# Mutating a minibinder against alkylmercury lyase

The target was alkylmercury lyase from Clostridiaceae, possibly a single domain of it.

Target sequence: MNTIAKDLNVKNKCEYYTKEDNILRKAIMNFVIDNKKPFHIEKDLSLLEVDLNIESINESLENLKQNNGFVLNENNEAIFVYPVSALPTNHLVTLEDGRKFNAMCAIDAMGTAFTFNQNIEVKSKCSNTNTEISVEIVDGEIKNYSPSDLHVLHVDLNKYTDWGKNC

Starting binder: NPRYRLILLTVSEKVFEAVKDFKDSLDVDDFTARRESLGDKGRVMYIVIFRDLTEDDLVRVVDFLRDNFGIEAEFN

Backbone model:
Amino acid sequence: MNTIAKDLNVKNKCEYYTKEDNILRKAIMNFVIDNKKPFHIEKDLSLLEVDLNIESINESLENLKQNNGFVLNENNEAIFVYPVSALPTNHLVTLEDGRKFNAMCAIDAMGTAFTFNQNIEVKSKCSNTNTEISVEIVDGEIKNYSPSDLHVLHVDLNKYTDWGKNC
Amino acid sequence: NPRYRLILLTVSEKVFEAVKDFKDSLDVDDFTARRESLGDKGRVMYIVIFRDLTEDDLVRVVDFLRDNFGIEAEFN
């Protein structure tokens, strides 16, 4: 049985991503978190701390680009590296190591405990109701939350036609 | 035909059981329902994941939760 954080981390189950792709994607997420800015897929590549050779990096970067591993702006900068956002959001994650970042939604935020293999705190605000929630994830499980009547309902509007159930 | 993913986290056993019963009226194969104990505080978190909903079934689930429990969906 998976931890809650693992079950909430849906992007790791994308059938198009190899192990190298996920290593690279995590390195890009760490870049965005550490530098508080988008990752430029050409100019910032040499700055990544990743245990892959350059051929694997280039292959994985292209595969991620082709398979929605990140969203680029007009300047070839990854502004979203799911579930991490380089742009402000209503969903703040605090990692046990002290780093903080914006997630793309509350559910994605909770899944980052699995992504980074760390305890986390999530503080999130619903854009529709302005309801604020707080969730603490320890060892991949929810250990505390507020408010006392917590409900989080999230719908992924990924409208890829007839692409199957994965991704 | 697009397919949709819906995730519900709730502390309400009533909501959780109602969604599980409602699921029987849907044509879905990829459905997860879990209970998670929250340590020694005696509290339980309930998780429901639909991974492959048609648009019609998505609307039915969203409407069910709103109409019966006042739970509003966030769309992304």

Every structure and binding outcome here was computed, and nothing was measured experimentally.

## R5M

R5M was predicted to impair binding severely. R5, on the binder's first strand, had lain against target V10 and held target D156 through both a backbone hydrogen bond and a salt bridge. Methionine cannot form that salt bridge, which may have mattered in this background, but the variant could not be placed reliably on the target, so the cause stayed uncertain. The starting design remained the current lead.

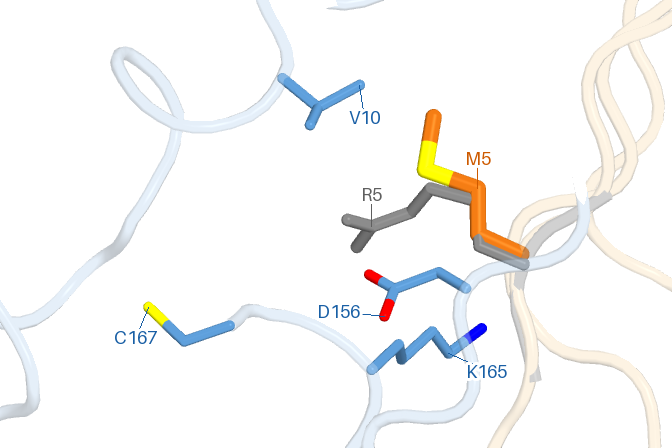
R5M laid onto the earlier design's pose near target V10 and D156, with the old side chain gray, the new one orange and target residues blue. Each close-up shows one of several predicted models, with close polar atoms joined by dashes; the text counts only contacts that most of the models share.

## L9M and L38I

Together, L9M and L38I left predicted affinity about the same, and neither was kept. Binder L9, also on the first strand, sat in a hydrophobic patch formed by target I107, M110 and V152. Methionine lost the side-chain contact with V152 but retained the other two and the backbone hydrogen bond to V152. At loop position 38, isoleucine touched target I142 and Y145 just as leucine had. Both replacements were nonpolar and similar in size to the original, which probably explains the tolerance.

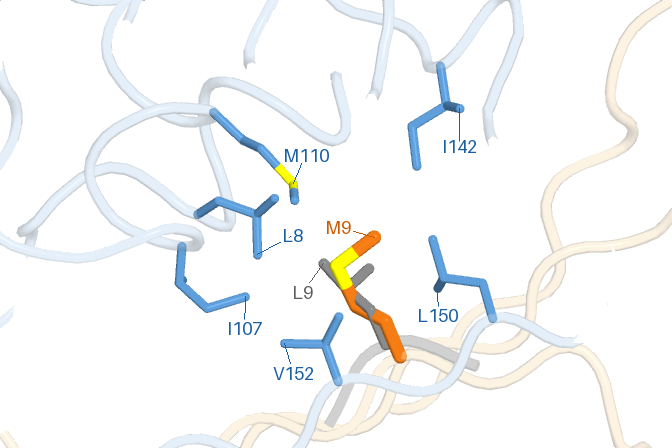
L9M among target I107, M110 and V152.

## L9N

The calculation strongly disfavored L9N, and it was discarded. No dependable complex emerged, so there were no new contacts to inspect. Asparagine is close to leucine in size, but its amide would probably have lacked hydrogen-bond partners among target I107, M110 and V152.

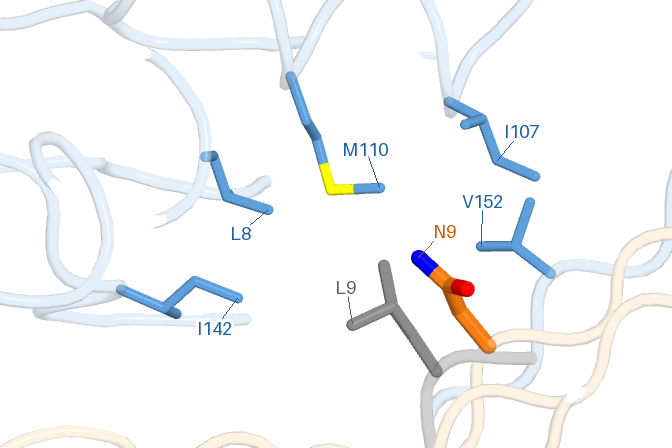
L9N with target L8, I107, M110 and V152.

## R43K

R43K made no appreciable difference to predicted binding, so the current lead stood. In a binder loop, R43 had hydrogen-bonded to target N144 and rested against Y145, whereas lysine only grazed Y145. The arginine's contacts apparently contributed little.

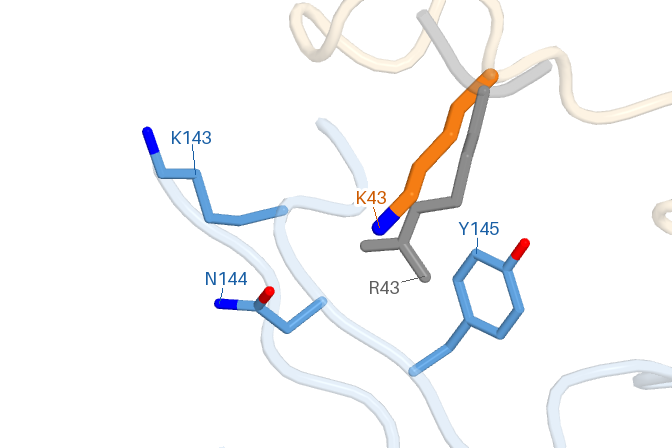
R43K beside target N144 and Y145.

## N1G, R5M and G39S

Predicted affinity was far lower with N1G, R5M and G39S, and the variant was dropped. Binder loop residues N1 and G39 had made no consistent contact with the target, while R5M again removed the charge facing target D156. As with R5M alone, the binding geometry was unresolved. The two loop mutations evidently offered no rescue.

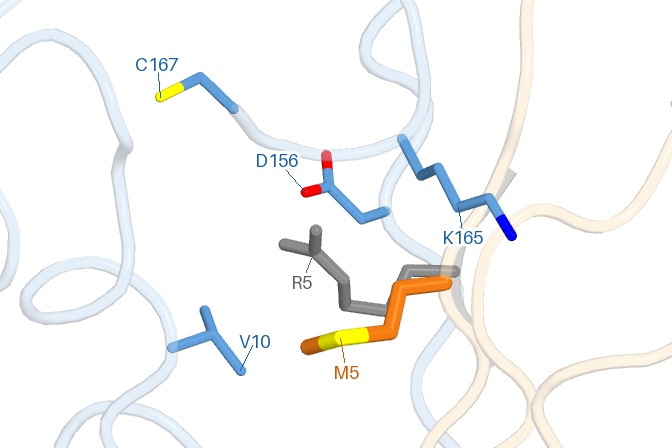
R5M near target V10 and D156, with the variant superimposed on the earlier design's pose.

## L9Y

L9Y was predicted to weaken binding greatly and was rejected. Tyrosine kept the backbone hydrogen bond to target V152 and the contacts with I107 and M110. It gave up side-chain contact with V152 and reached target I4, L8 and I142 instead. Elsewhere, binder R34 lost touch with target M1, and binder R43 with target Y145. The rigid ring and its hydroxyl may have fitted poorly in a nonpolar space suited to leucine.

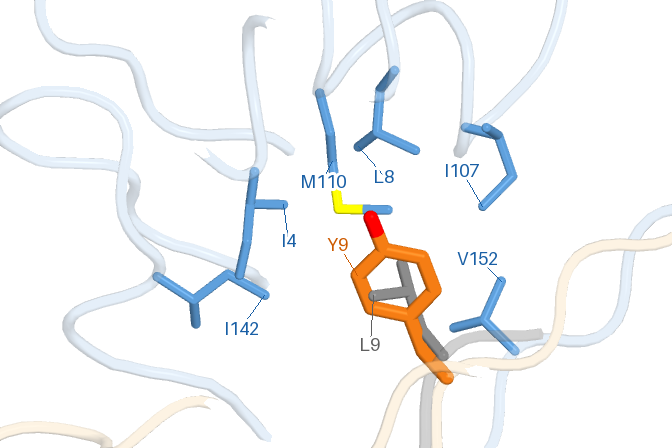
L9Y surrounded by target I4, L8, I107, M110, I142 and V152.

## I7T

I7T was predicted to improve binding and became the current lead. This first-strand residue had touched target L8 and I107 while forming a backbone hydrogen bond with target H154. Threonine kept I107 and the hydrogen bond but no longer reached L8, and binder M45 lost its contact with target I142. Threonine is smaller and more polar than isoleucine yet remains β-branched, which suits a strand. The contacts themselves did not explain the gain.

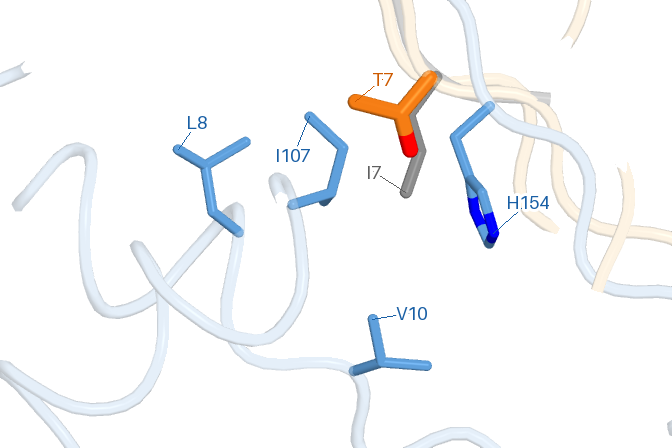
I7T near target L8, I107 and H154.

## L38F

With L38F, predicted affinity was lower, so leucine stayed. Phenylalanine met the same target residues, I142 and Y145. Binder M45 regained contact with I142, and binder N76 added a hydrogen bond to the backbone of target M104. Nothing in these contacts accounted for the decline, although a ring may suit this loop site less than an aliphatic chain.

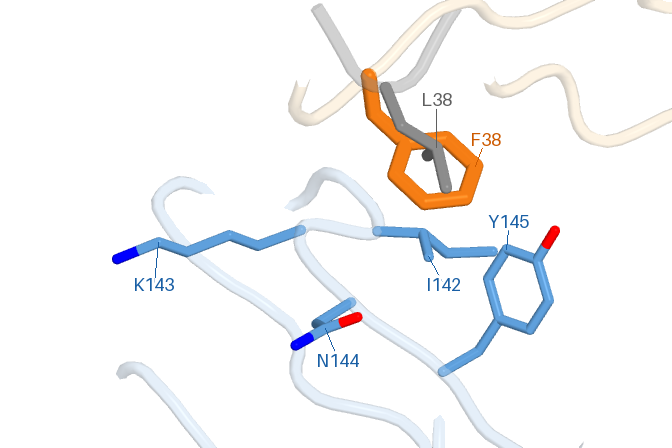
L38F next to target I142 and Y145.

## R5G and L6Y

The combination of R5G and L6Y was heavily disfavored by the calculation and was not carried forward. Glycine preserved the backbone hydrogen bond to target D156 but had no side chain to cover V10. Binder L6 had spanned target L153 and V155, while tyrosine touched only L153. Binder L9 and M45 picked up contact with target I142. Lost nonpolar contact at either mutated site, or glycine's poor strand propensity, could have been responsible.

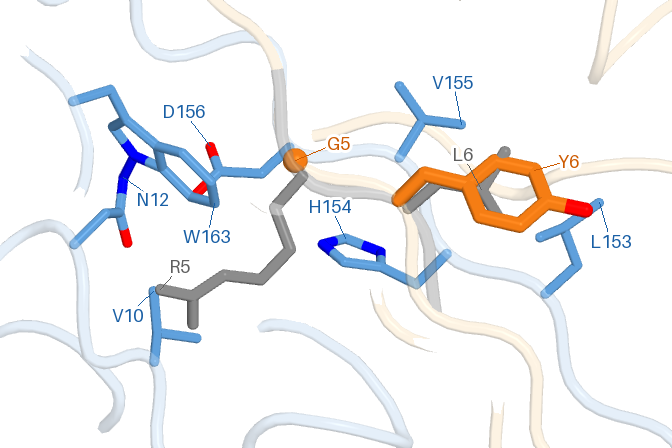
R5G and L6Y with target V10, L153, V155 and D156.

## R5M and R43K

R5M with R43K was favored by the calculation, and this variant became the current lead. Methionine preserved the contact with target V10 and the backbone hydrogen bond to D156. Lysine lost the arginine's hydrogen bonds to target N144 and Y145 and only brushed the latter. Binder L9 and I47 gained contact with target L8, and binder M45 with target I142, while binder I49 moved off target D7.

The background may explain the contrast with the earlier R5M variants. In the T7 design, R5 already lacked its salt bridge to target D156, so methionine had less to lose. R43K had been neutral in the starting design, but neither mutation was tested alone with T7, so the credit could not be assigned.

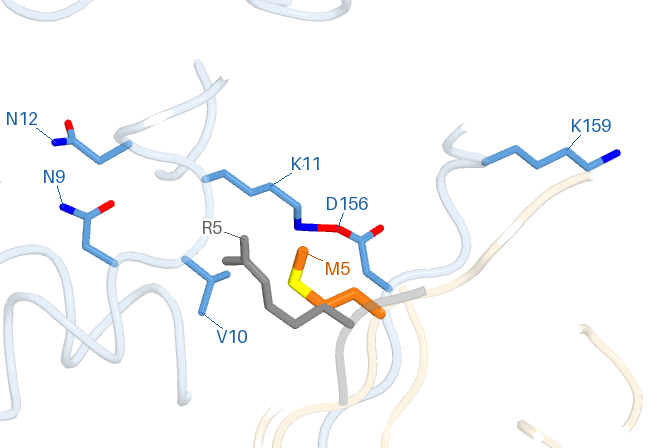
R5M near target V10, K11 and D156.

## L9F

L9F sharply lowered predicted affinity and was set aside. Phenylalanine retained leucine's contacts with target L8, M110, I142 and V152 and added L150. Several contacts also shifted elsewhere, including the loss of one between binder F75 and target L157. Because phenylalanine has no hydroxyl, this result and L9Y together suggested that aromatic bulk was the problem at position 9, even when it touched more of the target.

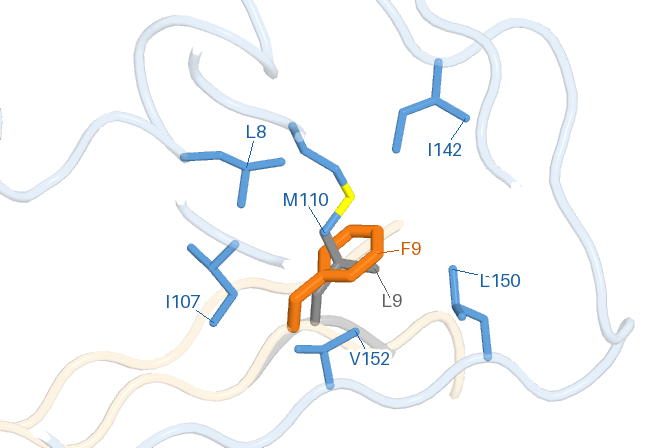
L9F among target L8, M110, I142, L150 and V152.

## Y4W, E36Y and R51L

Predicted affinity rose with Y4W, E36Y and R51L, and all three entered the current lead. On the binder's first strand, Y4 had touched target L157 and K159, whereas tryptophan lay along V155, D156 and L157. On the second strand, E36 had contacted target I4 but sat near the like-charged E141. Tyrosine removed that pairing, kept I4 and hydrogen-bonded to target D7. Binder loop residue R51 had no stable partner, while leucine met target C14 and formed a backbone hydrogen bond to N158.

Binder R3 and N76 also gained hydrogen bonds to target N158 and D156, respectively, though binder R34 and F75 lost contacts. Less charge repulsion and broader nonpolar coverage were plausible benefits, but no mutation was isolated.

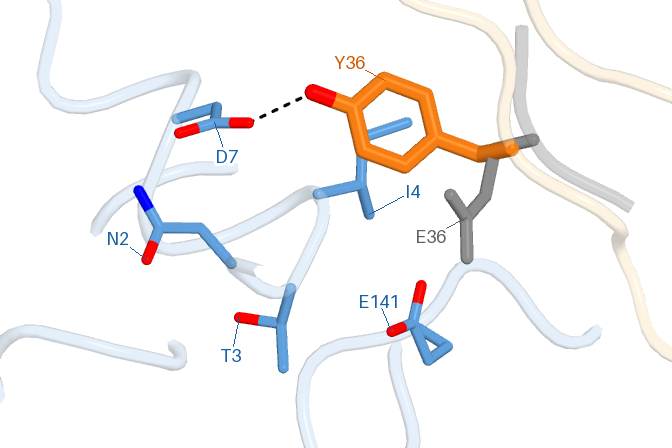
E36Y near target I4, D7 and E141.

## L6V and M45R

L6V plus M45R was predicted to impair binding drastically, leaving the current lead unchanged. The calculation found no trustworthy arrangement of the two proteins. Valine may have been too short to span target L153 and V155 as leucine did. On the binder's third strand, arginine put a charge where M45 had nestled among target I4, I142 and Y145. Either could have done the damage.

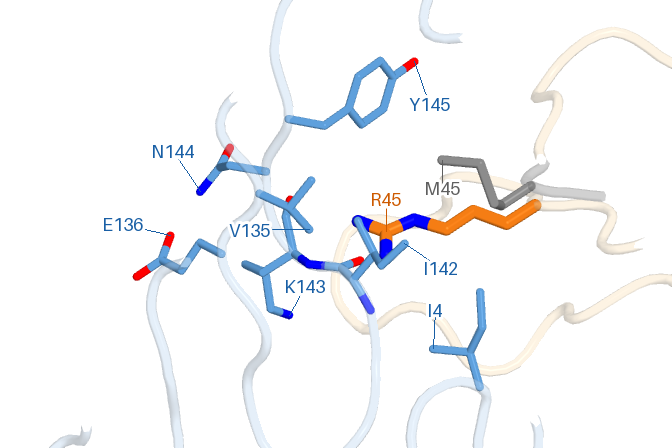
M45R with target I4, I142 and Y145, shown by overlaying the variant on the earlier design's pose.

## T7V and Y36E

The calculation went strongly against T7V with Y36E, and both were discarded. The binding mode was again uncertain. Valine matches threonine's shape near target I107 but lacks its hydroxyl. Glutamate removed the tyrosine that had bonded to target D7 and presumably restored a negative charge near D7 and E141. Earlier leads had tolerated E36, however, so that reversion could not simply be blamed for the whole loss.

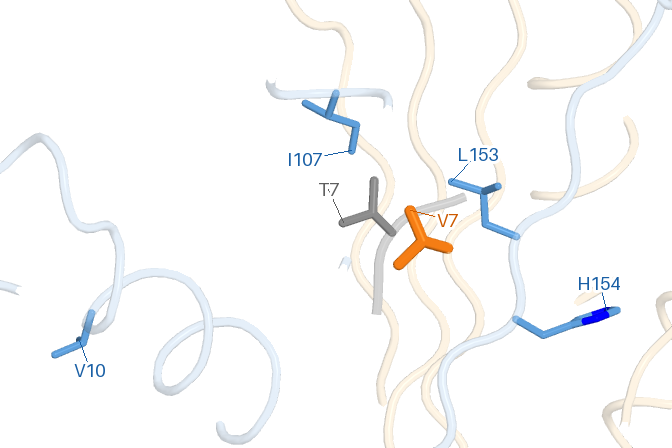
T7V near target I107 and H154.

## L6W, L38F and L51Y

L6W, L38F and L51Y gave lower predicted affinity and were not adopted. Like tyrosine before it, tryptophan at binder position 6 touched target L153 but missed V155. F38 still met target I142 and Y145, while Y51 traded target C14 for K13 and kept its backbone bond to N158. Binder L9, Y36 and I49 lost nonpolar contacts, although binder R34 regained its links to target N2 and D7. L38F had been disfavored alone, so the effects of the other two mutations were unclear.

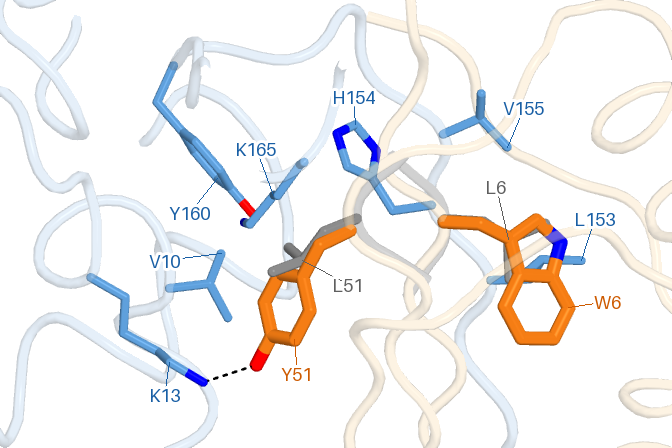
L51Y and L6W with target K13, L153 and V155.

## The final design and what this target wants

The best design carried Y4W, R5M, I7T, E36Y, R43K and R51L. It was predicted to bind far better than the starting design, with a confidently modelled interface.

Final binder: NPRWMLTLLTVSEKVFEAVKDFKDSLDVDDFTARRYSLGDKGKVMYIVIFLDLTEDDLVRVVDFLRDNFGIEAEFN

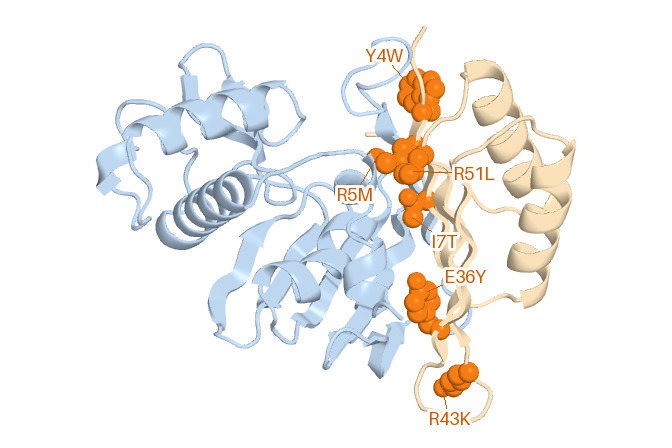
The final complex, with the target pale blue, the binder pale orange and the side chains that differ from the start as orange spheres.

The predictions favored a binder strand running along target L150 to N158, held by backbone hydrogen bonds from binder positions 3, 5, 7, 9 and 11. The binder's C-terminal E74 and N76 added further backbone bonds to that segment.

Around this pairing, the calculations preferred medium-sized nonpolar side chains. Binder position 9 suited leucine and tolerated methionine near target M110 and V152. Leucine at 6 covered target L153 and V155, while L38 and M45 covered target I142 and Y145. Threonine was favored over isoleucine at 7, and position 43 accepted lysine or arginine. W4, Y36 and L51 were favored as a group, and M5 only alongside T7 and K43.

The clearest things to avoid, according to the predictions, were asparagine or an aromatic ring at binder position 9 and phenylalanine at 38. Replacing L6, using glycine at 5, putting a charge at 45 and combining V7 with E36 also looked risky, though these were seen only in variants with several mutations.